A lone arginine stood at the edge of an otherwise largely hydrophobic helical patch on the target, a glycosyltransferase subfamily 4-like N-terminal domain-containing protein from Pyrococcus furiosus. A nanobody was varied against this patch. All structures and outcomes described here were computed, and none came from an experiment.

Target sequence: MDLAILSSYGLNSDGGGVKVYTQNLVKALQKRGIRLFLLIRKGEPTEVEEKLSKNQVFYVIKATRRLNKLKPKFVLSQGGWFTVIPTMIYKMLHPKAKIIHLYHTHCDPPKSVKQKIARNPSSHHL

Starting nanobody: EVQLVESGGGLVQAGGSLRLFCAASGFTLSGHTVAWLRQAPGKRREWVALILRSGVTDYADSVKDRFTISRDNAKNTVSLQMNSLKPEDTAIYFCARYSSIGQVLWGQGTQVTVSS

The two are predicted to dock like this:
Amino acid sequence: MDLAILSSYGLNSDGGGVKVYTQNLVKALQKRGIRLFLLIRKGEPTEVEEKLSKNQVFYVIKATRRLNKLKPKFVLSQGGWFTVIPTMIYKMLHPKAKIIHLYHTHCDPPKSVKQKIARNPSSHHL
Amino acid sequence: EVQLVESGGGLVQAGGSLRLFCAASGFTLSGHTVAWLRQAPGKRREWVALILRSGVTDYADSVKDRFTISRDNAKNTVSLQMNSLKPEDTAIYFCARYSSIGQVLWGQGTQVTVSS
């Protein structure tokens, strides 16, 4: 598994601009041969998706367990705190994994996929 | 200064119990997700227990029904009660605090050694 995407909305959900962005991103990555899987809260899952829970708290619990089973090389957190928490727990368990936190500021994705790719923040503060 | 400090580790015989504490200074733990992780020598770090801001808890299968994570907001601590300890529970135990934006704070850890 190359990439896991954590999101409220998936490919079939009514997520507005976030849905369109996610669809375009997934298409571009699949065209490049990236093996990806989406862990979503809402919508009807496709074969590359799993609906974990509409409830954000239970989503965190299920996503944490599911990431440890999938063992992705990359994790993209797309959403609020409930996508970030399982991603960071996974990163501490798998320090070689790369994480990307994606924050949307508008409804439509940019024409070119030039996005801020954040390396894992320091896991220690002393 | 913002710190997490683990305590309560030590040497115990198999079948015994220990209680670990994770104490925060400079911030309140009640607003954060807290996890216990452990790492034995030569092994990968593993998740042990989790308590969300909501109070919902979860455990690794290897410690379920033996370990209990709890939060004490009055003392600004999270604790891990460890019962029926086994030699394979021998590790350095870390508590980690996770912010809603992905910032992680963790301490130096506390050693737990379970002798047969």

Numbering ran sequentially along each chain, not by an antibody convention. In the starting design, the first baseline, target Arg65 formed salt bridges with binder Asp58 and Asp61. The nanobody's CDR2 loop covered target Val57, Val60 and Ile61, while CDR3 and the framework surrounded target Met92.

With p.Tyr59Phe/p.Ser99Asn/p.Ile101Ser, predicted affinity fell sharply. Binder Tyr59 had hydrogen-bonded to target Arg65 through its backbone, which phenylalanine could also do, and the CDR3 residues Ser99 and Ile101 had only grazed the target. The variant could not be placed reliably, and the old contacts did not explain why.

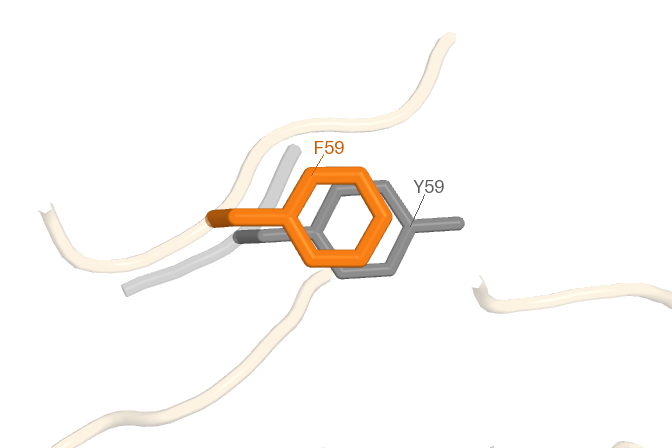
The p.Tyr59Phe site, with the old side chain gray and the new one orange; target residues, blue in close-ups, lay too far away to be drawn. Only one of the repeated predictions is pictured each time, with dashes for its possible hydrogen bonds; the text counts only contacts that most of the models share.

The variant p.Val56Lys/p.Tyr98Glu was expected to be a much weaker binder. Val56 had rested against target Val57 and Ile61, and Tyr98 against target Met88, Ile89 and Met92. No dependable pose emerged, plausibly because both replacements put charges on nonpolar surfaces.

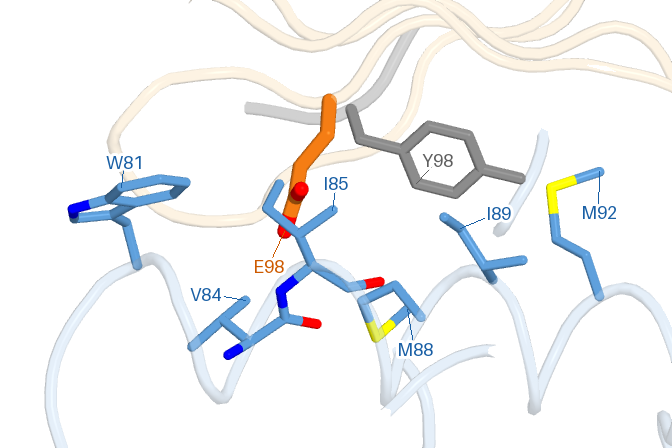
The p.Tyr98Glu replacement beside target Ile85, Met88, Ile89 and Met92.

For p.Leu52Tyr/p.Tyr59Gln/p.Gly102Arg, predicted affinity dropped steeply. Binder Leu52 had lain on target Val57, Val60 and Ile61, and Gly102 had skimmed target Val84 and Met88. A hydroxyl or a bulky cation may have suited these surfaces poorly, but the pose was too uncertain to tell.

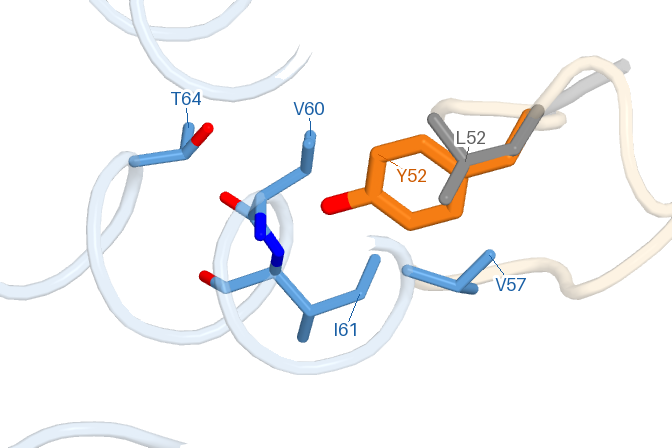
The p.Leu52Tyr replacement with target Val57, Val60, Ile61 and Thr64.

Introducing p.Ser100Arg/p.Gly102Tyr into CDR3 lowered predicted affinity, so the starting design remained the baseline. Both positions had made only marginal contact. Now Arg100 leaned on target Trp81, and Tyr102 on target Val84, His101 and Tyr103. The added packing brought no net benefit, perhaps because the loop needed glycine's flexibility.

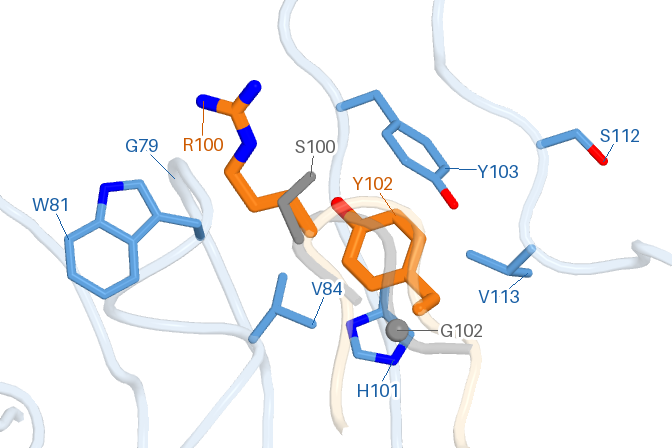
The p.Ser100Arg/p.Gly102Tyr pair near target Trp81, Val84, His101 and Tyr103.

With p.Leu52Phe/p.Ser100Gly, predicted affinity rose, and this variant became the baseline. In a shifted pose, binder Phe52 kept leucine's contacts with target Val57, Val60 and Ile61 and also reached Trp81, while binder position 100 stayed peripheral. The larger nonpolar ring may have filled the patch better, although it was not tested alone.

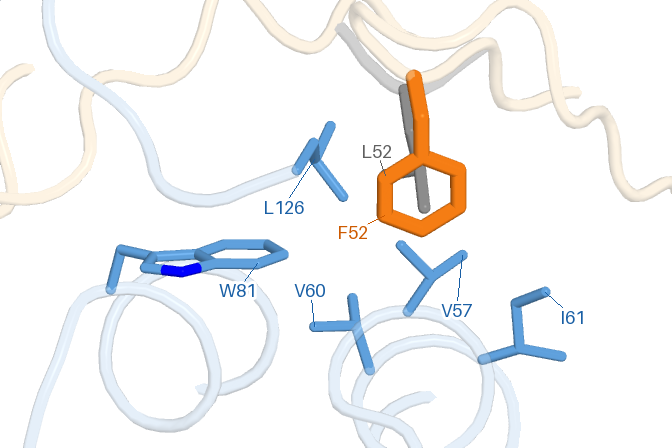
The p.Leu52Phe replacement among target Val57, Val60, Ile61 and Trp81.

The combination p.Phe52Leu/p.Gly100Ser/p.Gln103Leu left predicted affinity about level and was not retained. The pose shifted, contact with target Trp81 passed from binder position 52 to Ser100, and binder position 103 stayed off the target. Undoing the previous pair thus cost little alongside Leu103, which cautioned against crediting the phenyl ring too firmly.

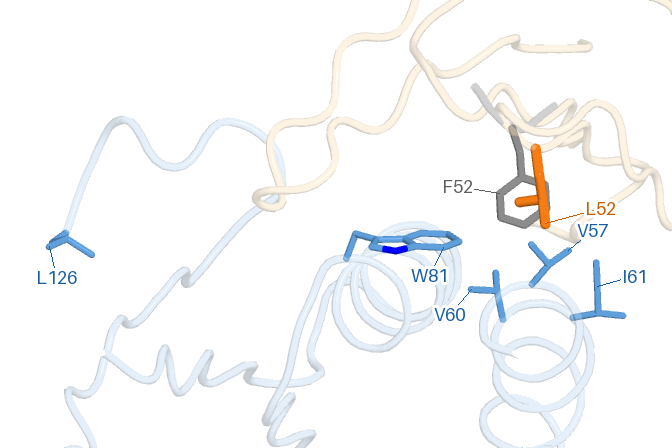
The p.Phe52Leu replacement among target Val57, Val60, Ile61 and Trp81.

In CDR2, p.Asp58Ile/p.Tyr59Glu gave what was expected to be a weaker binder. Both the salt bridge from Asp58 and the backbone hydrogen bond from Tyr59 to target Arg65 disappeared. The nanobody adopted a different pose in which Glu59 found no steady partner, suggesting that a neighbouring acid could not substitute for the aspartate.

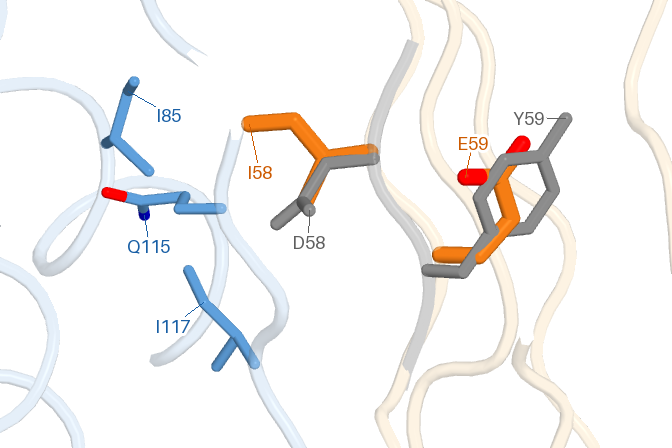
The p.Asp58Ile/p.Tyr59Glu pair with target Ile85, Gln115 and Ile117.

In CDR3, p.Tyr98Phe/p.Ile101Ser raised predicted affinity, and both replacements joined the baseline. Phe98 retained contact with target Ile85, Met88 and Ile89 and added Met92, which binder Val104 now also reached. Ser101 merely brushed target Val84. Removing a hydroxyl from a hydrophobic contact was a plausible, though unisolated, cause.

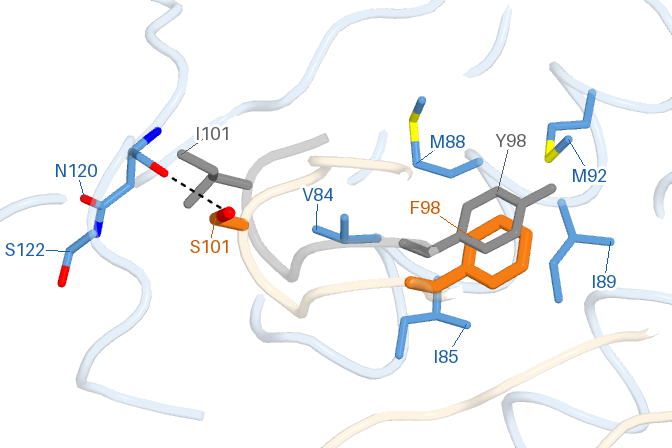
The p.Tyr98Phe/p.Ile101Ser pair with target Val84, Ile85, Met88, Ile89 and Met92.

After p.His32Tyr/p.Gln103Glu, predicted affinity was essentially unchanged, and the baseline stood. Neither binder position, in CDR1 and CDR3 respectively, engaged the target consistently before or after.

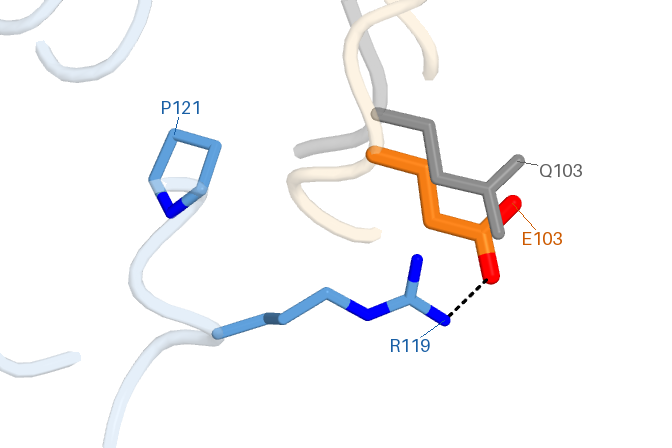
The p.Gln103Glu replacement with target Arg119 and Pro121.

The variant p.Ala96Leu/p.Val104Ile was expected to bind more weakly and was dropped. Both enlarged CDR3 side chains still touched target Met92, but binder Phe98 lost target Met88, and binder Trp47 and Asp61 lost target Arg65. Extra bulk in an already filled region may have pushed other contacts apart.

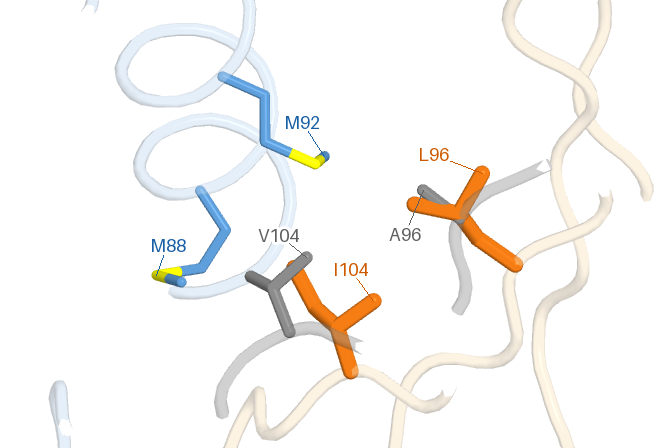
The p.Ala96Leu/p.Val104Ile pair beside target Met88 and Met92.

With p.Asp58Phe/p.Gly100Val, predicted affinity fell far below the baseline. Binder Phe58 lay against target Ile61 and Arg65 but could form no salt bridge, while Val100 met target Trp81. As the pose shifted, binder Trp47 and Tyr59 parted from Arg65, and binder Leu50 from target Ile89. Nonpolar contact apparently did not compensate for the lost charge pairing.

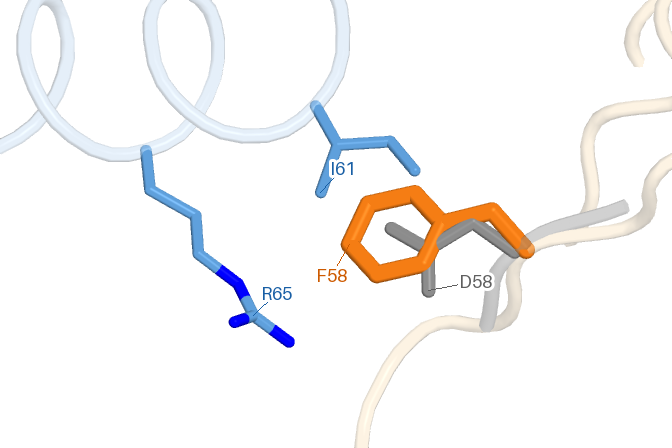
The p.Asp58Phe replacement beside target Ile61 and Arg65.

The variant p.Thr33Val/p.Arg53Pro/p.Gln103Glu was expected to be a stronger binder and was adopted as the baseline. In CDR1, Val33 sat on target Ile85 as threonine had, offering a methyl in place of a hydroxyl. Binder positions 53 and 103 made no lasting contact, and Phe52 lost target Trp81. Better hydrophobic matching, or stiffening of CDR2 by proline, could have contributed, but the contacts did not settle the cause.

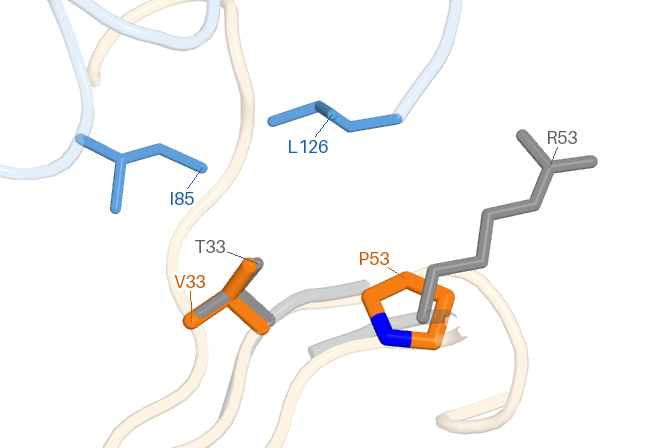
The p.Thr33Val/p.Arg53Pro pair with target Ile85 and Leu126.

For p.Gly31Ser/p.Asp58Tyr, the fall in predicted affinity was large. Binder position 31 remained outside the interface. Tyr58 exchanged the salt bridge to target Arg65 for a hydrogen bond, the pose moved, and binder Trp47, Tyr59 and Asp61 all lost their contacts with that arginine. A neutral partner seemed unable to hold this network together.

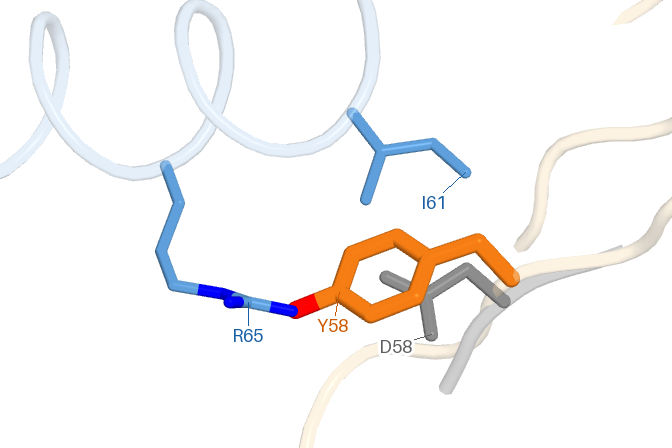
The p.Asp58Tyr replacement beside target Ile61 and Arg65.

Combining p.Gly31Val/p.Leu50Gln/p.Tyr59Trp reduced predicted affinity, leaving the baseline intact. Binder Val31 stayed clear of the target, and Trp59 preserved the backbone bond to target Arg65, although binder Trp47 lost that residue. Leu50 had packed against target Ile89, which the polar Gln50 scarcely reached, a likely source of the decline.

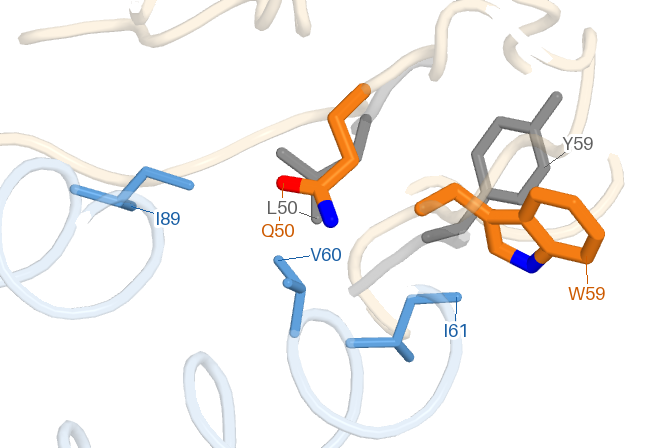
The p.Leu50Gln/p.Tyr59Trp pair with target Val60, Ile61 and Ile89.

With p.Ser99Thr/p.Ser101Lys, predicted affinity held roughly steady, and neither replacement was kept. Binder position 99 still only skirted target Val84 and Ile85. Lys101, like the baseline serine, hydrogen-bonded to target Tyr103 through its backbone, which probably explained the tolerance.

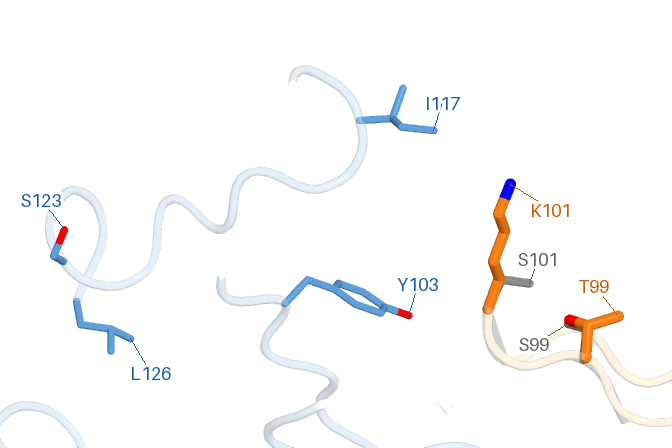
The p.Ser99Thr/p.Ser101Lys pair with target Tyr103, Ile117, Ser123 and Leu126.

The best design overall carried p.Thr33Val/p.Leu52Phe/p.Arg53Pro/p.Tyr98Phe/p.Ser100Gly/p.Ile101Ser/p.Gln103Glu. Its interface was modelled with confidence, and it was expected to be a much stronger binder than the starting nanobody.

Final sequence: EVQLVESGGGLVQAGGSLRLFCAASGFTLSGHVVAWLRQAPGKRREWVALIFPSGVTDYADSVKDRFTISRDNAKNTVSLQMNSLKPEDTAIYFCARFSGSGEVLWGQGTQVTVSS

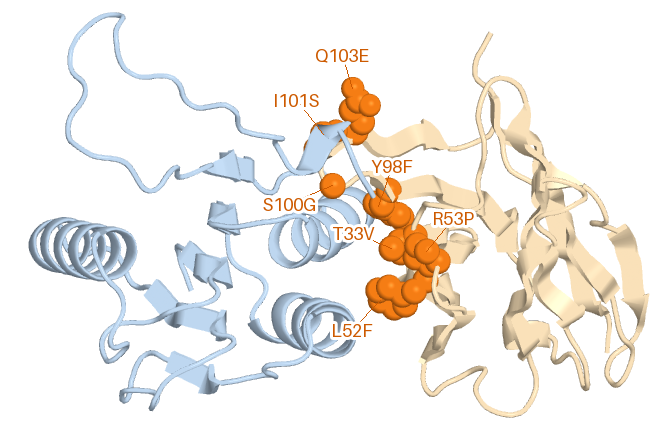
The whole final complex, with the target pale blue, the binder pale orange and the side chains differing from the start as orange spheres.

The predictions favored a close-fitting nonpolar face with an acidic anchor at its edge. That face placed binder Phe98 on target Ile85, Met88, Ile89 and Met92; binder Phe52 on target Val57, Val60 and Ile61; and binder Val33 and Leu50 on target Ile85 and Ile89, respectively. Leucine also served at position 52. Around target Met92, they favored keeping binder Ala96 and Val104 compact, beside framework Leu37 and Trp106. The anchor was the pairing of target Arg65 with binder Asp58 and Asp61, supported by Trp47 and the backbone of Tyr59. Predicted affinity fell in every variant lacking Asp58, although each carried another replacement too. With the same caveat, the predictions argued against putting charged or polar side chains on the hydrophobic patch, or adding bulk at binder positions 96, 102 and 104.